# Side-chain swaps in a minibinder against an Algimonas DUF6265 protein

The target was a DUF6265 family protein from Algimonas.

Target sequence: MLRFLLLGLSLSSLAGTALAQDVDWRNITPRLEGCWHGTGMGGVVSECWLVADNGRADGMFLMRQKDAPTFAEIITIDAFDDGVEMRLKHVNADMTGWEEKDKYTRFRFLSAEADRLNFKGLSLIFVGDDRLETELMMTFGDGEPRMVPFSFTRTATVNPPAAPPEKEAD

Starting minibinder: MSNFEFLSGVLQEFIEGMKDSGSEYDDAIELLKKMDEKELQKLIIRIMNHEEPIDASDLLDIMKEVMK

Predicted structure:
Amino acid sequence: MLRFLLLGLSLSSLAGTALAQDVDWRNITPRLEGCWHGTGMGGVVSECWLVADNGRADGMFLMRQKDAPTFAEIITIDAFDDGVEMRLKHVNADMTGWEEKDKYTRFRFLSAEADRLNFKGLSLIFVGDDRLETELMMTFGDGEPRMVPFSFTRTATVNPPAAPPEKEAD
Amino acid sequence: MSNFEFLSGVLQEFIEGMKDSGSEYDDAIELLKKMDEKELQKLIIRIMNHEEPIDASDLLDIMKEVMK
């Protein structure tokens, strides 16, 4: 009987549902353009980006503590000889660096979605036009991943005003 | 707070994921108390650049390397 022939023609294995998820990262980085203000790691954070016509992004991140800045990052997202990645260097408030002169911290690019850039250990998540959530993820052995979140809102100014003066005239 | 106190606090939060590792968790906490700010910076860089999951043994090895 020929009933098994119809099963052999099942094209469910030909459903290329995964093909609809590939987005060119160069079309997503323009969403970073401009300045952002937020919080993370118990501090106040600011981040500003310039995005070139070809999608290369260059930025700066500033983390400030209540009483003093802690560090800055100089950041780029681009295609390099070894692939697409985010590269950055950490700089202290006195301009001394963390990385060696010719070294940098990097996150390898994994994928892009309409509202998301995924790097190995770091994701940038756009929520509408004016919110950015970043997630630094670290996994210990077979334990749950530990996530360090930063939450940003787009700002009308390059940097929000500093906290009010700490000295009170009382 | 000082940069040292901030970086140490960040790393303590990171290490909380190893709480169930027993003596290795205790050893990591003790080493963290002995690290200076430059060593803490190097440790953070090593953690951020580590492409595989870090277990307690990996972390202790990295801490000892940074402290040399």
């Amino acid at each position: 009987m020929l009933r098994f022939l119809l099963l052999g023609l099942s094209l469910s294995s030909l459903a290329g549902t995964a093909l609809a998820q590939d987005v060119d990262w160069r079309n997503i980085t323009p969403r970073l353009e401009g300045c952002w203000h937020g919080t993370g790691m118990g501090g106040v954070v600011s981040e500003c980006w310039l995005v070139a016509d070809n999608g290369r992004a260059d930025g700066m991140f500033l983390m400030r503590q209540k009483d003093a800045p802690t560090f800055a990052e100089i950041i780029t997202i681009d295609a390099f000889d070894d692939g697409v990645e985010m590269r950055l260097k950490h700089v202290n408030a006195d301009m001394t660096g963390w990385e060696e002169k010719d070294k940098y911290t990097r996150f390898r690019f994994l994928s892009a979605e309409a509202d998301r850039l995924n790097f190995k250990g770091l994701s940038l998540i756009f929520v509408g036009d004016d919110r950015l959530e970043t997630e630094l993820m670290m996994t210990f052995g077979d334990g749950e991943p530990r996530m360090v979140p930063f939450s940003f809102t787009r700002t009308a100014t390059v940097n929000p005003p500093a906290a009010p003066p700490e000295k009170e005239a009382d | 707070m000082s940069n040292f106190e901030f970086l140490s606090g960040v790393l303590q939060e990171f290490i909380e994921g190893m709480k169930d590792s027993g003596s290795e968790y205790d050893d990591a906490i003790e080493l963290l108390k002995k690290m200076d700010e430059k060593e803490l910076q190097k440790l953070i860089i090593r953690i951020m650049n580590h492409e595989e999951p870090i277990d307690a043994s990996d972390l202790l090895d990295i801490m000892k390397e940074v402290m040399k």

All structures and binding effects described here were computed, not measured.

## Helices 1 and 3 against the target's strands

The first variant swapped binder methionine 48 to leucine. In helix 3, the methionine lay against the target's His90, Thr105 and Phe107. With this swap, predicted binding held steady, and the starting design remained the running best. Leucine kept Thr105 and traded the other partners for target Leu136, so one hydrophobic arrangement apparently compensated for the other.

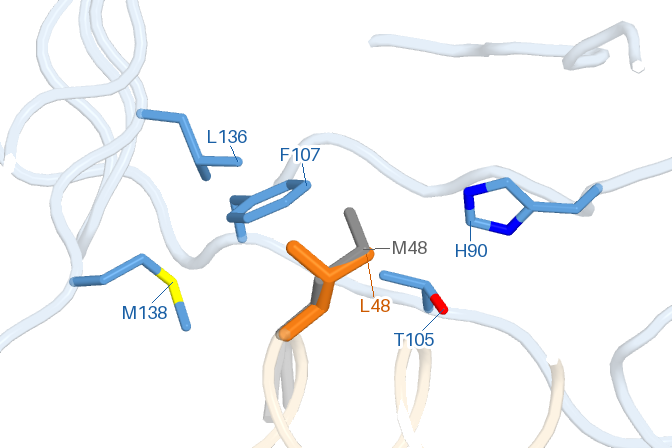
Methionine 48 (gray) to leucine (orange), with target His90, Thr105, Phe107, Leu136 and Met138 in blue. Dashes in these pictures mark polar contacts in a single prediction; some don't hold up in repeat predictions, and the text doesn't count them.

Glycine 17 to valine changed a binder position in helix 1 that only grazed target Phe140 and Arg146. In silico, this variant's affinity declined relative to the running best. It could not be placed reliably on the target, so crowding by the branched side chain was only a guess at the cause.

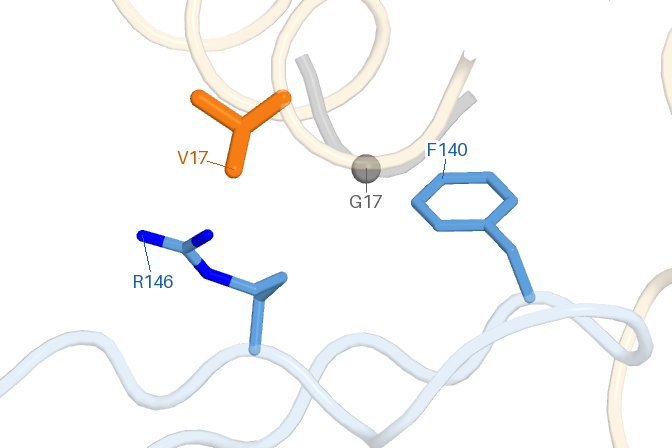
Glycine 17 to valine, with target Phe140 and Arg146.

Also in helix 1, phenylalanine 6 to methionine replaced a ring resting on target Met41, Met63 and Gln65. As modeled, the swap appeared to leave binding unaffected, and it was not kept. Methionine touched target Met41 and Phe71, while binder Met48 lost target His90 and Phe107. A flexible hydrophobic chain seemed an adequate substitute for the ring.

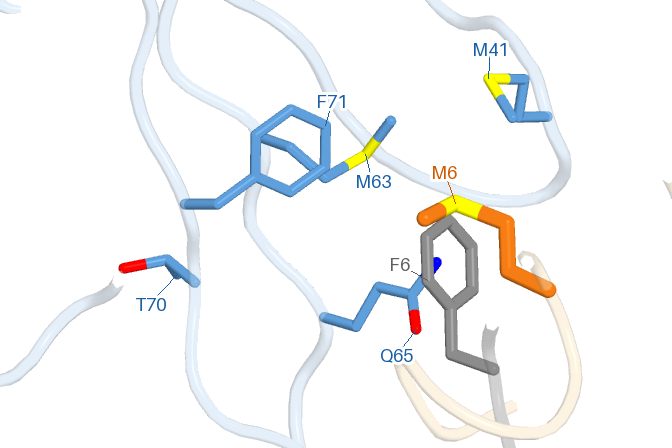
Phenylalanine 6 to methionine, with target Met41, Met63, Gln65 and Phe71.

Next came binder glutamate 16 to histidine, where the glutamate had only brushed target Arg146. In a word, the prediction was worse. No dependable bound structure emerged. Losing a negative charge near the arginine may have mattered, but so faint a contact explained little.

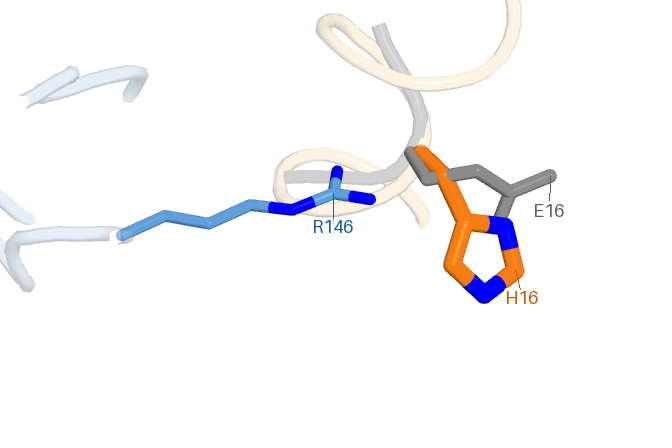
Glutamate 16 to histidine, with target Arg146.

In helix 3, isoleucine 45 to valine trimmed one carbon from a side chain lying against target Trp98 and Glu99. This variant was predicted to be a better binder than the running best, and took its place. Valine kept both partners. Elsewhere, binder Phe14 gained target Val148, and binder Asn49 exchanged a hydrogen bond to target Thr105 for one to the backbone of Tyr104. The smaller residue perhaps let the helices settle differently, since the local contacts did not explain the gain.

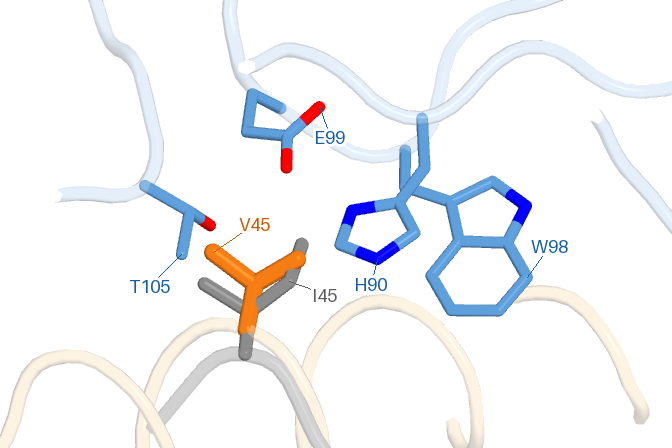
Isoleucine 45 to valine, with target His90, Trp98, Glu99 and Thr105.

With Val45 carried forward, asparagine 3 to aspartate altered the start of helix 1, where the asparagine leaned on target Thr70. Against the running best, the computed result was far worse, and the binder's placement was uncertain. The two side chains are nearly the same size, which suggested that the added charge or the loss of the amide's hydrogen bond donor was responsible.

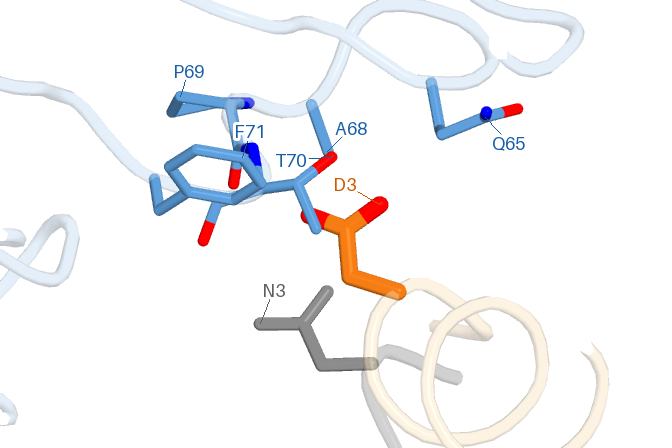
Asparagine 3 to aspartate, overlaid on the earlier design's pose, with target Gln65, Thr70 and Phe71.

## Helix 3 near target Tyr104 and Trp98

Asparagine 49 to glutamine lengthened a binder side chain that touched target Thr105 and hydrogen bonded to the backbone of Tyr104 and Arg106. With the longer amide, predicted binding weakened. Glutamine retained the Thr105 contact and the Arg106 bond but lost the bond to Tyr104. Backbone groups in a strand have little freedom to move, so the extra carbon probably spoiled the spacing.

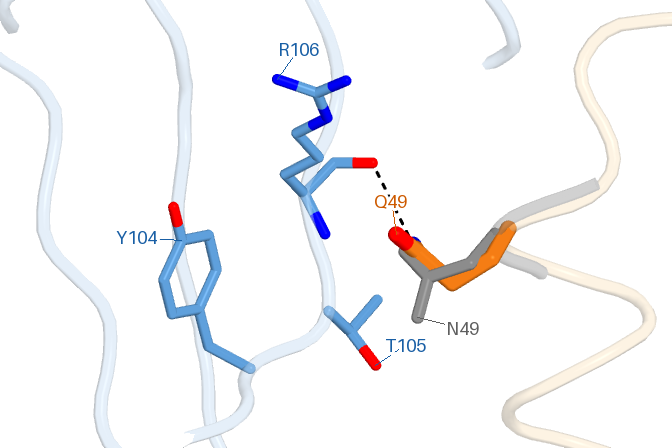
Asparagine 49 to glutamine, with target Tyr104, Thr105 and Arg106.

Isoleucine 44 to tyrosine put an aromatic ring at a binder position whose partner had been target Trp98. This variant's computed affinity improved over the running best, and Tyr44 was carried forward alongside Val45. The ring kept Trp98 and also reached target His90 and Leu136, plausibly covering surface that isoleucine was too short to span.

The neighbors shifted too. Binder Met48 gave up target His90 and Thr105, and binder Phe6 left target Gln65. At the binder's N-terminus, Met1 picked up target Met41 and Gly42, and Asn3 picked up target Phe71.

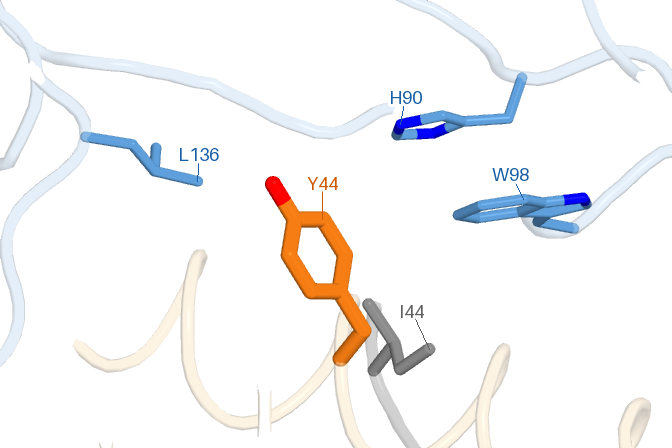
Isoleucine 44 to tyrosine, with target His90, Trp98 and Leu136.

## Along the target from Leu136 to Val148

Binder methionine 18 to phenylalanine enlarged a helix 1 residue that sat against target Phe140. In the model, this appeared to impair binding severely. The new ring touched target Phe140 and Asp142, but binder Ile54 lost its own hold on Phe140. Binder Phe14 also lost target Met137, and the backbone of binder His50 lost its hydrogen bond to target Lys120. The rigid ring likely displaced neighbors that methionine had accommodated.

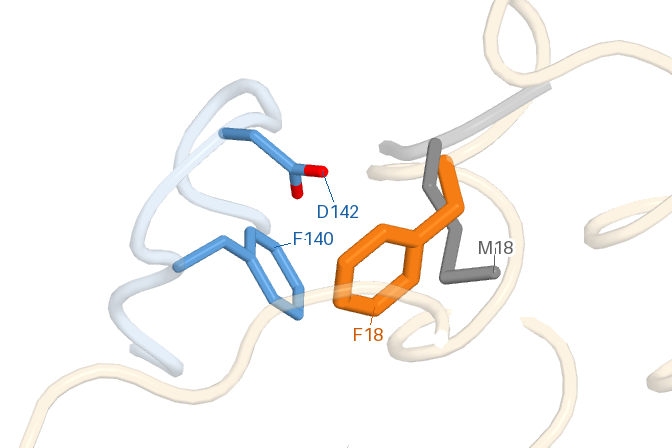
Methionine 18 to phenylalanine, with target Phe140 and Asp142.

Binder methionine 48 to leucine then came up again, now with Tyr44 and Val45 present and the methionine nestled against target Phe107, Leu136 and Met138. Put briefly, the prediction was far worse. Leucine kept Leu136 and Met138 but touched Thr105 in place of Phe107. Binder Phe14 lost target Leu136 and binder Glu13 lost target Val148, while new contacts from binder Asn49 and Pro53 did not compensate.

The same swap had been neutral in the starting design. The repacked interface may have come to depend on methionine's reach and flexibility, a reminder that a tolerated swap needs retesting once its neighbors change.

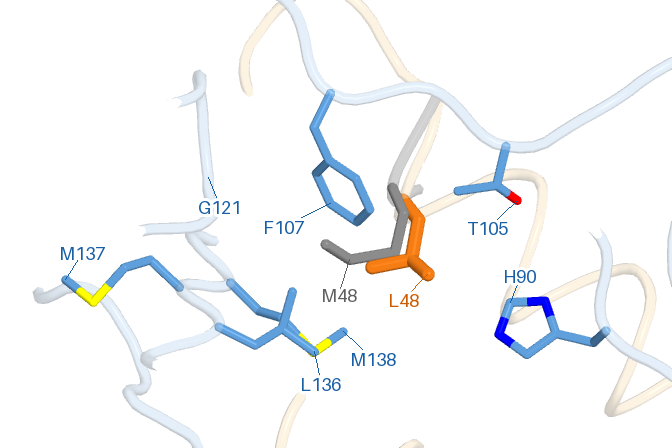
Methionine 48 to leucine, with target Thr105, Phe107, Leu136 and Met138.

Glycine 17 to leucine changed a binder residue that by now shared a backbone-to-backbone hydrogen bond with target Glu144. The variant was predicted to be a much worse binder than the running best. Leucine touched target Phe140 and Arg146, but the Glu144 bond disappeared, and binder Met1, Phe6 and Val10 lost target Met41, Phe150 and Val148, respectively. The added bulk seemed to shift helix 1 along much of its length.

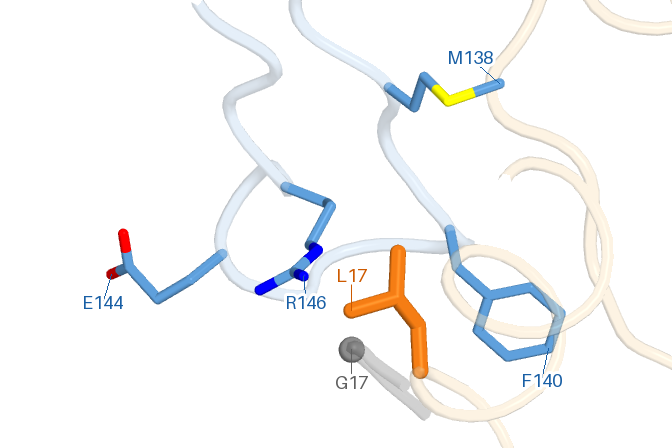
Glycine 17 to leucine, with target Met138, Phe140, Glu144 and Arg146.

One turn away, glutamate 13 to aspartate kept the charge on a shorter chain. The glutamate lay against target Val148 and held Arg146 through both a salt bridge and a backbone hydrogen bond. Set beside the running best, the variant came out far worse in the calculation. Of those contacts, only the backbone bond survived, and binder Met1, Phe6 and Val10 again lost contacts. The charge apparently needed glutamate's length to reach the arginine.

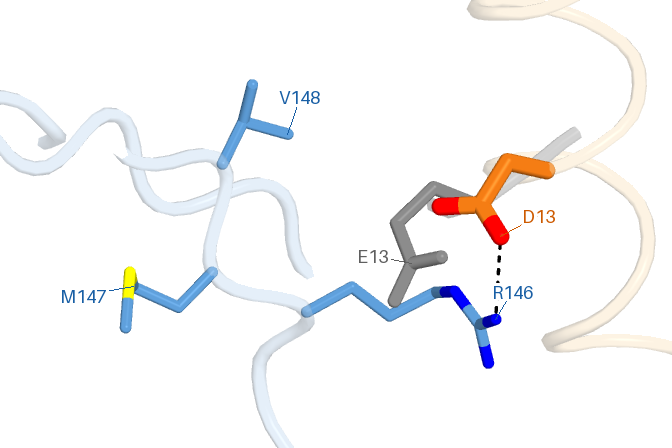
Glutamate 13 to aspartate, with target Arg146, Met147 and Val148.

## The end of helix 3 and the following loop

Isoleucine 54 to leucine moved the branch point of a binder loop residue that touched target Phe140 and hydrogen bonded, backbone to backbone, with Gly141. With leucine there, modeled binding stayed about level, and the running best kept isoleucine. Both interactions persisted, while binder Asn49 gained target Thr105 and binder Phe14 lost Phe140. Either isomer seemed able to cover the ring without disturbing the backbone pairing.

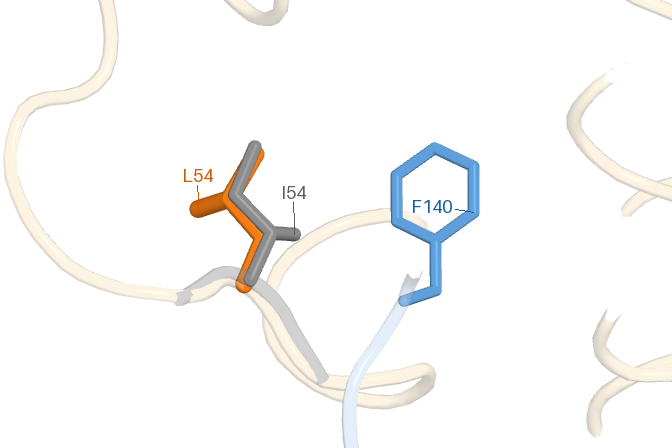
Isoleucine 54 to leucine, with target Phe140.

Binder asparagine 49 to aspartate replaced the amide that bonded to the backbone of target Tyr104 and Arg106. Computed affinity fell sharply relative to the running best. Aspartate made no lasting contact with the target, and binder Glu13 and Phe14 lost some packing. Asparagine had probably been donating to backbone carbonyls, which a carboxylate cannot do. Together with the glutamine variant, this suggested that both length and a donor group mattered.

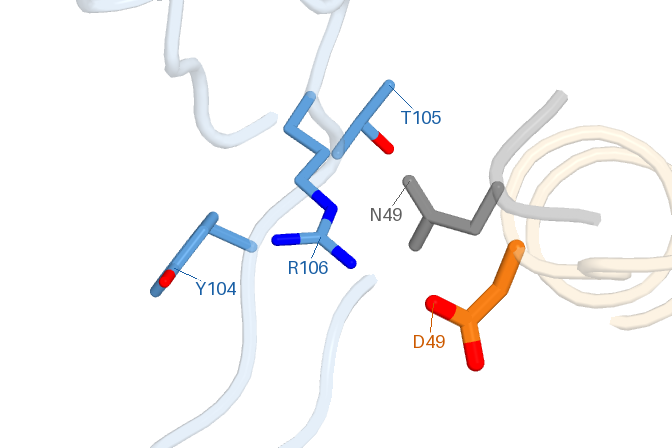
Asparagine 49 to aspartate, with target Tyr104, Thr105 and Arg106.

## Helix 1 beside target Phe140

Glycine 17 to glutamate placed a charged side chain where the binder's backbone paired with that of target Glu144. When modeled, it appeared to weaken binding greatly. Glutamate rested on target Phe140, without the Glu144 bond or any salt bridge to Arg146, and binder Met1 and Asn3 lost contacts. Valine, leucine and glutamate had all fared poorly here, pointing to a lack of room whatever the chemistry.

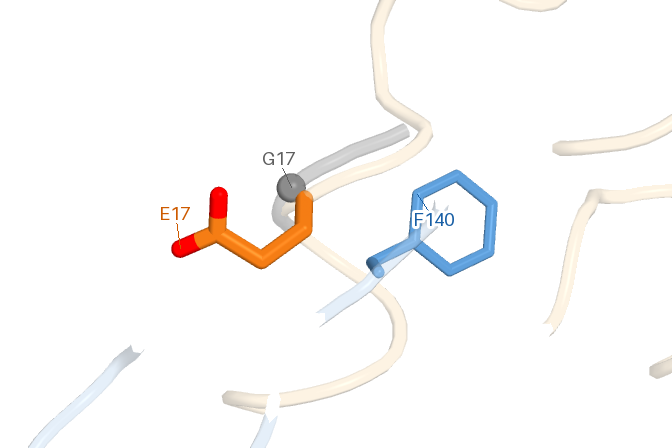
Glycine 17 to glutamate, with the old binder overlaid on the new pose beside target Phe140.

Binder phenylalanine 14 to tyrosine added a hydroxyl to a ring surrounded by target Leu136, Met137, Met138, Phe140, Arg146 and Val148. In two words, the predicted outcome was much worse. Tyrosine retained only Met138 and Phe140, and binder Met1, Phe6 and Val10 lost contacts, although Val10 gained target Met138. This largely nonpolar site probably offered the hydroxyl neither space nor a hydrogen bond partner.

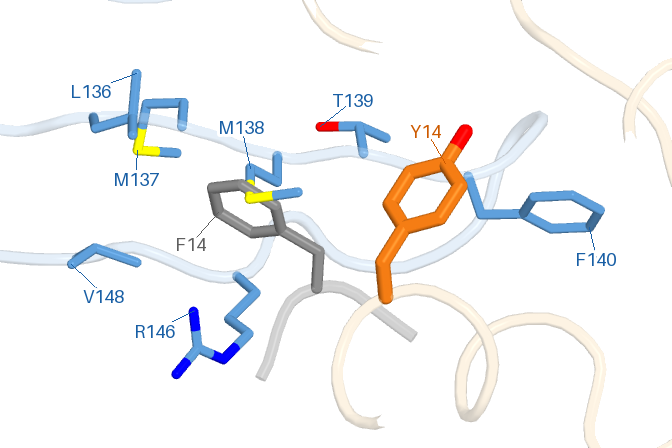
Phenylalanine 14 to tyrosine, with target Leu136, Met137, Met138, Phe140, Arg146 and Val148.

## The whole interface

The overall best design combined isoleucine 44 to tyrosine with isoleucine 45 to valine. It was predicted to bind far better than the starting design, and its interface was modeled with confidence.

Best design: MSNFEFLSGVLQEFIEGMKDSGSEYDDAIELLKKMDEKELQKLYVRIMNHEEPIDASDLLDIMKEVMK

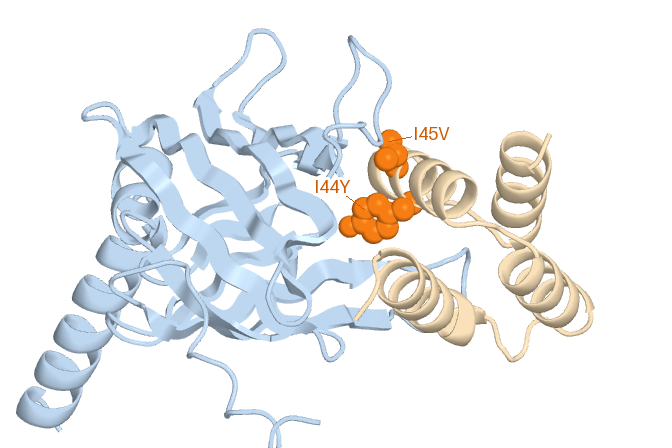
The whole complex, with the target pale blue, the binder pale orange, and binder Tyr44 and Val45 as orange spheres.

The predictions favored a hydrophobic center, with binder Phe14 against the target's Leu136 to Val148 stretch, flexible Met18 on target Phe140, and Met48 reaching target Phe107. In helix 3, they preferred aromatic Tyr44 across target His90, Trp98 and Leu136, with the small Val45 beside it. Binder positions 6 and 54 each tolerated the one hydrophobic substitute tried.

Around that center, they favored polar binder residues of the proper length and chemistry: Glu13 for target Arg146, Asn49 for the backbone of target Tyr104 and Arg106, and Asn3, which hydrogen bonded to target Thr70 in the best design. Glutamate was also preferred to histidine at binder position 16.

By these predictions, the things to avoid in the binder were a larger residue than glycine at 17, a hydroxyl on the ring at 14, a rigid ring at 18, leucine at 48 alongside Tyr44 and Val45, a longer amide at 49, and aspartate at 3, 13 or 49.